Q: How does the starting antibody Fv sit on its target, a tail fiber assembly protein from Proteus terrae?

Target: MIFFSKTENGFFDTDAHKYELPHDVVEIDETSYKNIISQHKNYGFLISSNDDGFPILIDTSIEQKKAENISFLSSELDRTEDAIKKLKRVIDRNIATEEERQHFDDLEVYSIELMRVRNQDGFPLKATFPNLPAWFK

Starting design: VH: QVQLVQSGAEVKKPGSSVKVSCKVSGGSLNRLYINWVRQAPGQGLEWMGRINLISGFTNYAQKFQGRVTITADESTSTAYMELSSLRSEDTAVYYCARQLQYDPLDIWGQGTMVTVSS VL: DIQMTQSPSSLSASVGDRVTITCQASQDIFDLLNWYQHKPGKAPNLLISDASRLQTGVPSRFSGSGSGTHFTFTISSLQPEDIATYYCQHNFDLSQATFGQGTKLEIK

Computed backbone of the complex, before any changes:
């Protein structure tokens, strides 16, 4: 017998396994199980649940692309601002080396270009990121 | 990029316990399972159990039922495997491996050598 | 529990040979079978998922086929770097993830 758990977002086969099931399982026929697994592995759907505890499929390709672009933008902005903050100390005290001034200028431009990414048409599904300064890895 | 980083090698006496950690860095914890797999010298890969990192729900291989305890700390993205009543045949490399729902075990920890000797 | 039986347990072949390893499940697991390569001192490496899906970066000489209870793993032209132990493993449900006993591959 095949069961689905909303809490685990997954299936348990009692014919192959003797252990206790999650408390929230519903019985699923083999045809439905096969179809759901096939959609998950062949088309990239995530297995989730409805309010009644039955399995549903979520097309996450669009949401995943959006999330990846948002996460990348946030991460690059954070590390760029941190680097700018460190260099600003020597810039403000007028003791920066020529290399430090160039790095500061590079990061300021990169930061501005990053901030404009969220204003692009189709963001966050579509995003074009600025080129990374070669020294800023 | 997702990485799994395990705790360091351990030397244990028979009858004691060992607890190995596996920290997940990068990526979402949603629908994520951590599997524990070991290999004793001259033996094949042996699945020990798995945990849902968010719900804490566990499944254990029958061979290890009663001796293995797998736990998780969602706030630190870390899974733990504790094996009790250690014997010399428990000397092995212990791996953690990630599983996103029904995906294969695609990302593995570096392994933790556990040596059980008197 | 679902048992996975690999054949052969060990295999000796020459560079350039076609190598075939089989895996048999004790019940229908659809195509939910994966193949791993394991070299001493390293973590296992996923080669093939879902019976036949070659992983990114894996050489095209590796292939897999089958469904239901009978699965085949093939190396079309054996290379020296393919010395390893090979494992099948299933993800049929969340209760278990059983490995086959492994096939040790050596070069003659």
């Amino acid at each position: 017998m095949i069961f689905f758990s909303k809490t685990e977002n997954g299936f348990f086969d009692t014919d192959a396994h003797k252990y206790e099931l999650p408390h929230d399982v519903v019985e699923i026929d083999e045809t439905s199980y096969k179809n759901i697994i096939s959609q998950h592995k062949n088309y990239g759907f995530l297995i989730s649940s409805n309010d009644d505890g039955f399995p549903i499929l979520i097309d996450t390709s669009i949401e995943q692309k959006k999330a990846e672009n948002i996460s990348f933008l946030s991460s690059e902005l954070d590390r760029t601002e941190d680097a700018i903050k460190k260099l600003k100390r020597v810039i403000d005290r007028n003791i920066a080396t020529e290399e430090e001034r160039q790095h500061f200028d590079d990061l300021e431009v990169y930061s501005i270009e990053l901030m404009r990414v969220r204003n692009q048409d189709g963001f966050p599904l579509k995003a074009t990121f600025p080129n990374l300064p070669a020294w800023f890895k | 990029q997702v990485q799994l980083v395990q705790s360091g090698a351990e030397v244990k006496k028979p009858g004691s316990s060992v607890k190995v950690s596996c920290k997940v860095s990068g990526g979402s914890l949603n629908r994520l399972y951590i599997n524990w797999v070991r290999q004793a010298p001259g033996q094949g890969l042996e699945w020990m159990g798995r945990i849902n990192l968010i719900s804490g729900f566990t499944n254990y291989a029958q061979k290890f039922q009663g001796r293995v305890t797998i736990t998780a700390d969602e706030s630190t993205s870390t899974a733990y495997m504790e094996l009790s009543s250690l014997r010399s045949e428990d000397t092995a490399v212990y791996y953690c491996a990630r599983q996103l729902q029904y995906d294969p075990l695609d990302i593995w920890g570096q392994g933790t050598m556990v040596t059980v000797s008197s | 529990d679902i048992q996975m039986t690999q054949s052969p347990s060990s295999l000796s072949a020459s560079v350039g040979d076609r190598v075939t390893i089989t895996c048999q499940a004790s019940q229908d697991i659809f195509d939910l079978l994966n193949w791993y390569q394991h070299k001493p001192g390293k973590a296992p490496n996923l080669l093939i998922s879902d019976a036949s899906r070659l992983q990114t970066g894996v050489p095209s000489r590796f292939s897999g086929s089958g469904s239901g209870t009978h699965f085949t793993f093939t190396i079309s032209s054996l290379q020296p770097e393919d010395i390893a132990t090979y494992y099948c493993q299933h993800n049929f449900d969340l209760s278990q993830a059983t490995f086959g006993q492994g096939t040790k591959l050596e070069i003659k």

A: All structures and outcomes here are computed, not measured. Binder residues carry HC (heavy chain) or LC (light chain), unlabelled residues are the target's, and numbering runs sequentially along each chain.

The second HC loop gathers around target E8. The third loop of each chain hydrogen-bonds to the backbone of F11, in a strand, while the first two LC loops lie along the helix spanning Y33 to N42. This design is the first template, and only an improvement replaces it.

Q: HC Y102 and LC L94 both bond to F11's backbone, and LC R53 to K41 and N42. After HC Y102→W, LC R53→N and LC L94→F, is binding more or less avid?

A: Less avid, by prediction, and no reliable pose emerges. Larger rings may crowd the strand, but no single edit can be blamed.

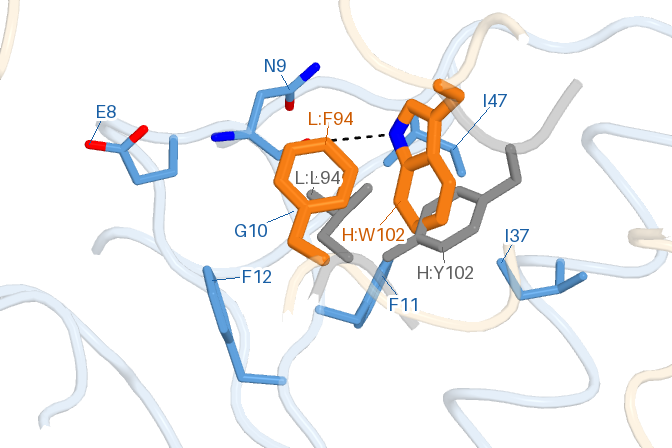
HC Y102→W and LC L94→F near F11, F12 and I37, with old side chains gray, new ones orange and target residues blue. Here and below, any dashes link polar atoms that lie close in one sampled model; the discussion ignores those that don't recur across predictions.

Q: HC S55 hydrogen-bonds to E8, and HC Y102 rests against F11, I37 and I47. Would HC S55→R and HC Y102→K, again with LC R53→N, be preferred over the template?

A: No, the template is predicted to bind better. The pose is uncertain, though lysine plausibly suits that hydrophobic patch poorly.

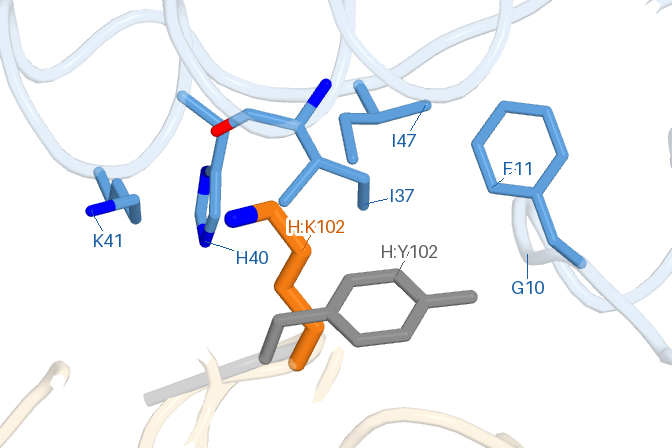
HC Y102→K overlaid beside F11, I37 and I47.

Q: HC F57 touches E8, F12, L21 and P22; LC D28 has no steady partner. Do HC F57→Y and LC D28→G tighten or loosen binding?

A: Neither; modelled binding is about the same. The tyrosine bonds to E20's backbone but leaves L21, perhaps an even trade. The glycine has no steady partner either.

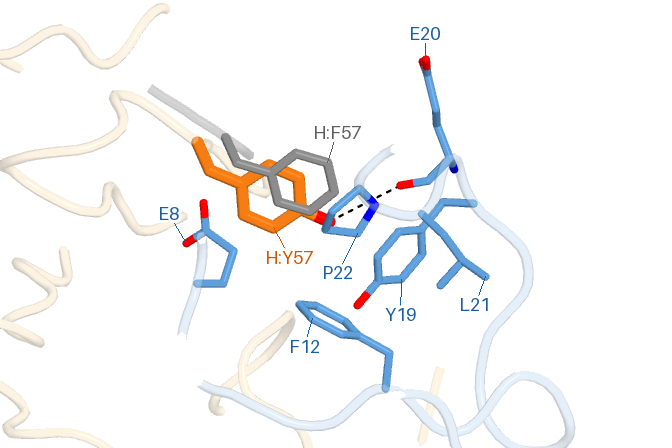
HC F57→Y among E8, F12, E20 and P22.

Q: HC Y33 bonds to E8's backbone, and LC D93 to D13's while touching F12. Would HC Y33→R with LC D93→Y be a step backward?

A: No, the prediction is more like standing still. The arginine adds a salt bridge to E8, while the tyrosine keeps the packing but loses the D13 bond, possibly cancelling the gain.

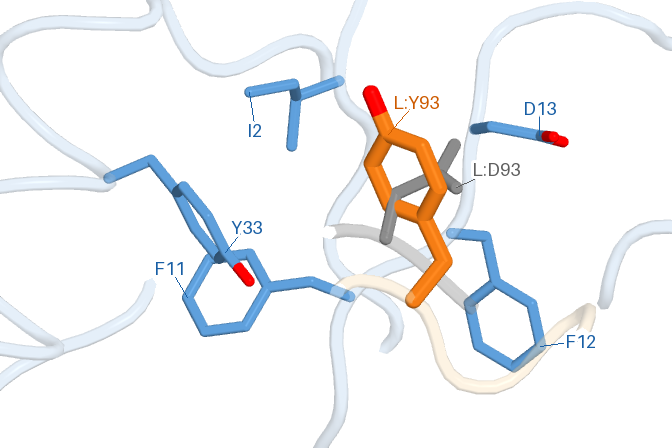
LC D93→Y beside F12 and D13.

Q: HC D103 bonds to H40, and LC F30 lies on target Y33 and K34. Imagine HC D103→N with LC F30→Y. How would affinity compare?

A: Predicted affinity is comparable. The new hydroxyl reaches E30, while the asparagine only grazes H40, so one hydrogen bond seems to replace another.

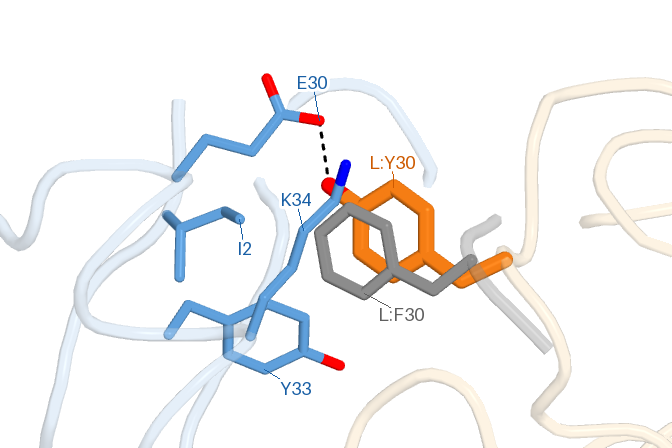
LC F30→Y near target E30, Y33 and K34.

Q: LC L32 touches I37 and K41, and HC Y33 holds E8's backbone. Is binding more or less avid after HC Y33→H and LC L32→F?

A: Apparently neither, as computed. The phenylalanine also reaches target Y33, but the histidine nearly lets go of E8, which may offset that.

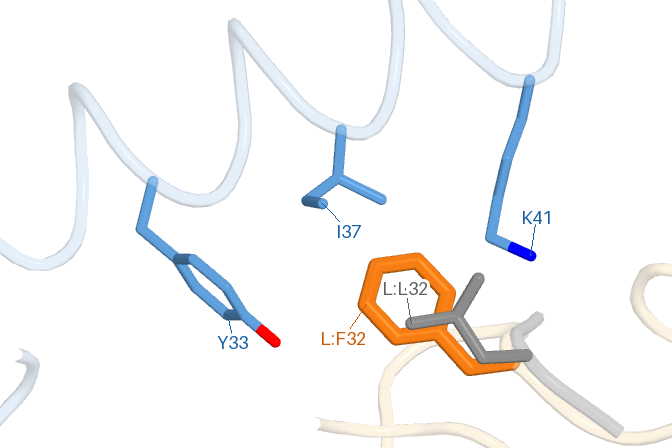
LC L32→F against target Y33, I37 and K41.

Q: LC F92 rests on target D13 and Y33. Would LC F92→Y be preferred, paired with LC L32→R at the I37 and K41 contact?

A: Yes, this design is predicted to bind better and becomes the template. The tyrosine adds a hydrogen bond to D13. The arginine keeps I37 but brings positive charge near K41, so the hydroxyl is the likelier help, though it is not isolated.

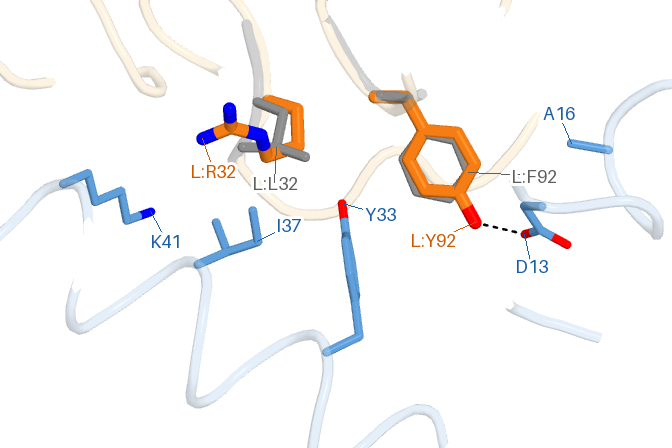
LC F92→Y and LC L32→R overlaid near D13, I37 and K41.

Q: HC N52 bonds to E8, HC D103 now only brushes H40, and LC F30 touches target E30, Y33 and K34. With HC N52→L, HC D103→R and LC F30→Y, is binding tighter or looser?

A: Far looser in the prediction, with no dependable pose. Leucine cannot keep the side-chain bond to E8, and arginine may be unwelcome near H40 and K41.

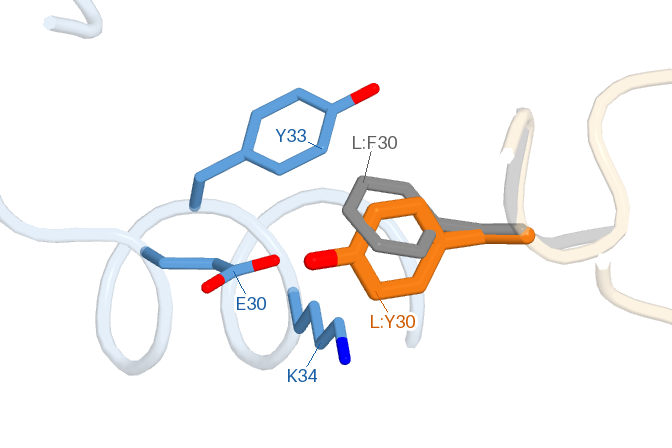
LC F30→Y overlaid beside target E30, Y33 and K34.

Q: LC D31 forms a salt bridge with K41, and LC R32 sits on I37 near that same lysine. Would LC D31→F with LC R32→L be a step backward?

A: No, a large predicted step forward, and both edits enter the template. Both side chains lie against K41, the leucine keeps I37, and LC D28 gains a salt bridge to K34. Removing the repulsion while covering the lysine's hydrocarbon stem probably outweighs the lost bridge.

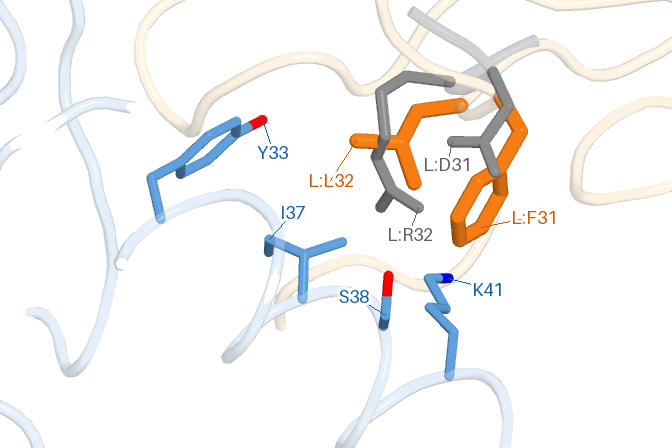
LC R32→L and LC D31→F along I37, S38 and K41.

Q: HC Y33 bonds to E8; HC Y102 touches G10, F11, I37, H40 and I47; LC D93 meets F12 and D13's backbone. Imagine HC Y33→R, HC Y102→L and LC D93→V. How would affinity compare?

A: Predicted affinity is higher, so all three carry forward. The arginine forms a salt bridge with E8, the leucine keeps F11 despite covering less, and the valine nestles against F11, F12 and D13. A compact hydrophobic residue may suit that strand, since the same arginine brings no net gain alongside LC Y93.

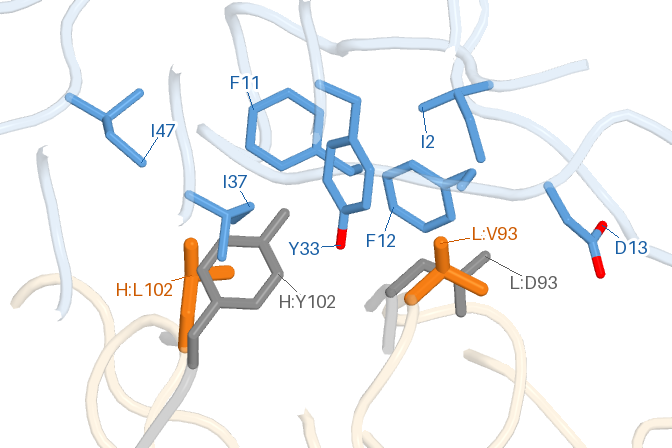
HC Y102→L and LC D93→V overlaid near F11, F12 and D13.

Q: HC Q101 now only skims H40 and L46, as LC Q96 does D13 and Y19. Before those, consider HC S55 on E8, LC L32 on I37 and LC R53 on K41's backbone. After HC S55→L, LC L32→G and LC R53→Y, is binding more or less avid?

A: Far less avid, the prediction suggests. The placement is unreliable, but leucine lacks serine's hydroxyl and glycine has no side chain to cover I37, so both ends of the interface may suffer.

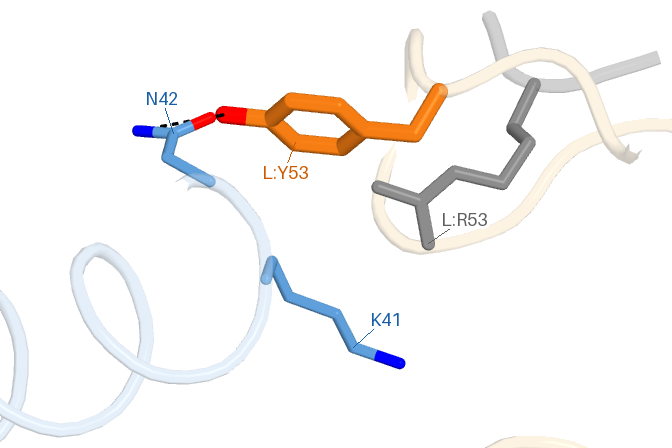
LC R53→Y beside K41 and N42.

Q: At those lightly engaged glutamines, would HC Q101→N with LC Q96→P be preferred?

A: Yes, modelled binding improves, making this the template. The asparagine bonds to N9's backbone and the proline rests on H17. The shorter amide may fit better, and proline may steady its loop; their shares are unknown.

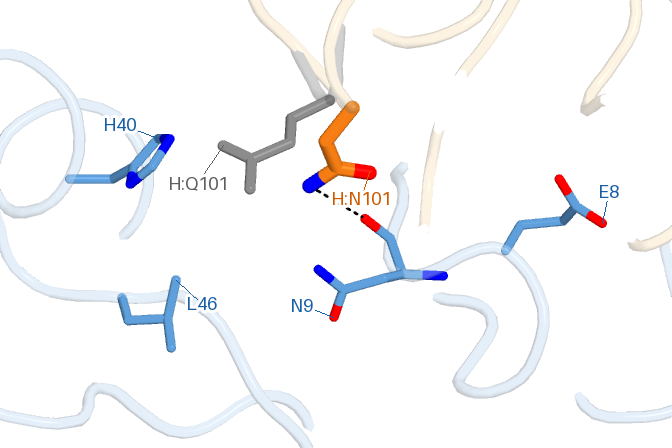
HC Q101→N near N9, H40 and L46.

Q: LC Y92 bonds to D13 and touches target A16 and Y33. Does LC Y92→L tighten or loosen binding, together with HC S55→L at E8 and LC R53→Y at K41 and N42?

A: It is computed to be far looser, without a trustworthy pose. Three hydrogen-bonding side chains are replaced at once, which is the likely cost.

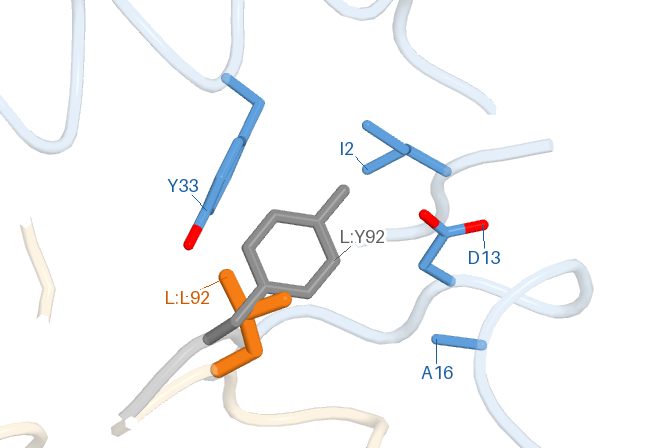
LC Y92→L overlaid beside target D13, A16 and Y33.

Q: LC L94 covers G10 and F12 and pairs with F11's backbone. Would LC L94→G, with LC Y92→F at the D13 contact, be a step backward?

A: Yes, predicted binding worsens greatly. The phenylalanine keeps only target Y33, the glycine keeps only a backbone bond to Y19, and LC V93 leaves F12 and D13. The loop seems to lose its hold on the strand.

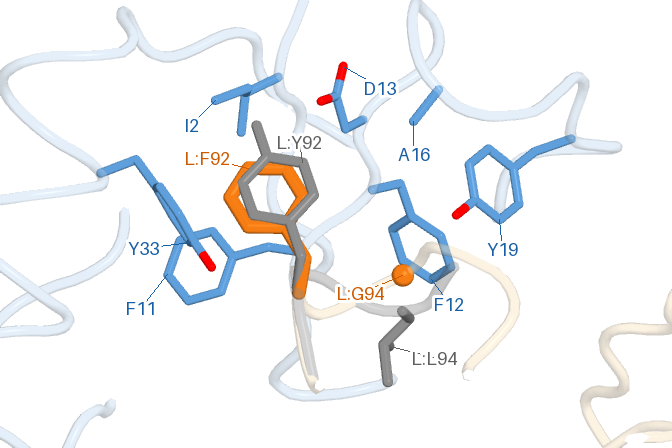
LC Y92→F and LC L94→G around F11, F12, D13 and Y19.

Q: HC R33 pairs with E8, LC Q27 touches A16, and LC Y92 bonds to D13. Imagine HC R33→K, LC Q27→R and LC Y92→F. How would affinity compare?

A: Expected affinity is lower. LC R27 gains salt bridges to D13 and E30, but the lysine holds only E8's backbone and the phenylalanine loses D13. The new charge pairs apparently cannot cover those losses.

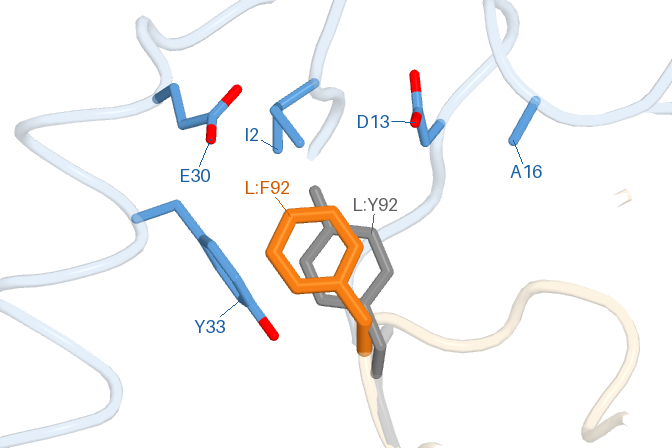
LC Y92→F near target I2, D13 and Y33.

Q: HC N101 bonds to N9's backbone, LC Y92 bonds to D13, and LC V93 touches target F11, F12, D13 and Y33. After HC N101→Q, LC Y92→F and LC V93→D, is binding more or less avid?

A: Much less avid, as modelled. The glutamine still reaches N9, but the D13 hydrogen bond goes, and the aspartate trades valine's packing for a bond to F11's backbone. Its charge may also sit poorly near D13.

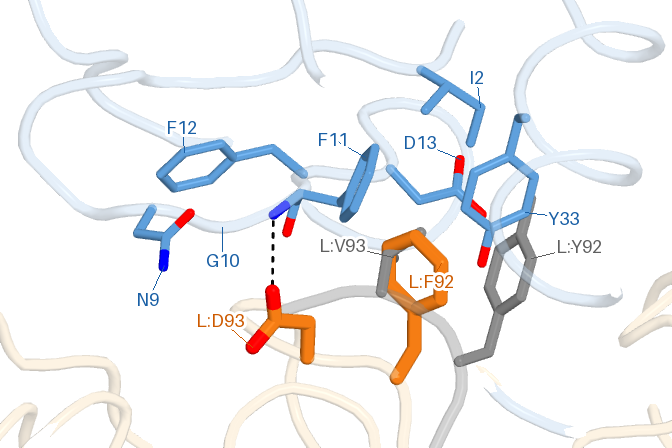
LC V93→D and LC Y92→F beside F11, F12 and D13.

Q: HC S55 bonds to E8, and HC L102 leans on F11. Would HC S55→H with HC L102→W be preferred?

A: No, the template is predicted to bind far better. The histidine trades E8 for T7's backbone, while the tryptophan adds G10 and I37. Losing the E8 bond may matter, but the contacts hardly explain so large a drop.

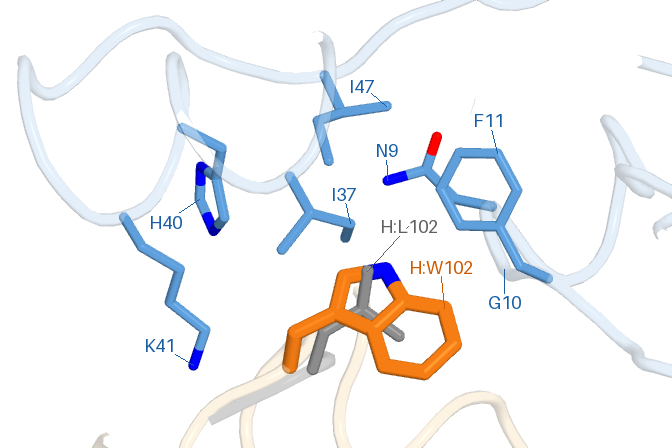
HC L102→W among G10, F11 and I37.

Q: Which design comes out best?

A: The one carrying HC Y33→R, HC Q101→N, HC Y102→L, LC D31→F, LC F92→Y, LC D93→V and LC Q96→P. It is predicted to bind far better than the start, with a confidently modelled interface.

Final design: VH: QVQLVQSGAEVKKPGSSVKVSCKVSGGSLNRLRINWVRQAPGQGLEWMGRINLISGFTNYAQKFQGRVTITADESTSTAYMELSSLRSEDTAVYYCARQLNLDPLDIWGQGTMVTVSS VL: DIQMTQSPSSLSASVGDRVTITCQASQDIFFLLNWYQHKPGKAPNLLISDASRLQTGVPSRFSGSGSGTHFTFTISSLQPEDIATYYCQHNYVLSPATFGQGTKLEIK

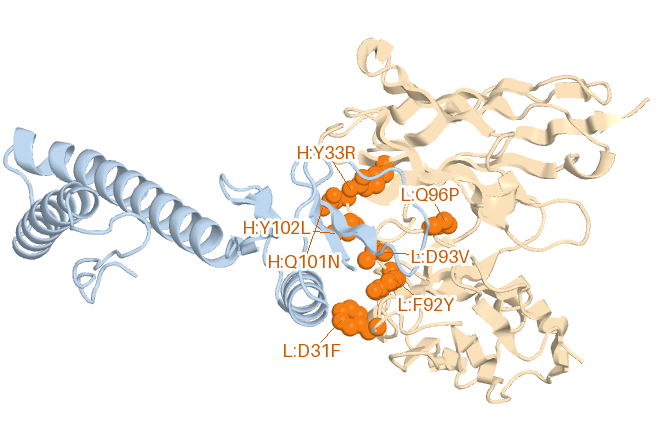
The final complex, with the target pale blue, the binder pale orange and side chains that differ from the start as orange spheres.

Q: What does this target want from a binder?

A: The predictions favor polar partners around E8: arginine at HC 33, asparagine at HC 52 and serine at HC 55. Along the strand from N9 to D13, they favor a short amide at HC 101, tyrosine at LC 92 for its bond to D13, and aliphatic side chains at HC 102, LC 93 and LC 94, with proline at LC 96 against nearby H17. On the helix, they favor hydrophobic cover from LC 30 to LC 32, with LC R53 bonding to K41 and N42.

They disfavor every design that replaces HC S55, LC R53, LC Y92 or LC L94, or puts tryptophan or lysine at HC 102. Those edits always come with others, so each warning is an inference. Extra salt bridges or larger rings do not ensure better predicted binding, especially when existing hydrogen bonds or packing are lost.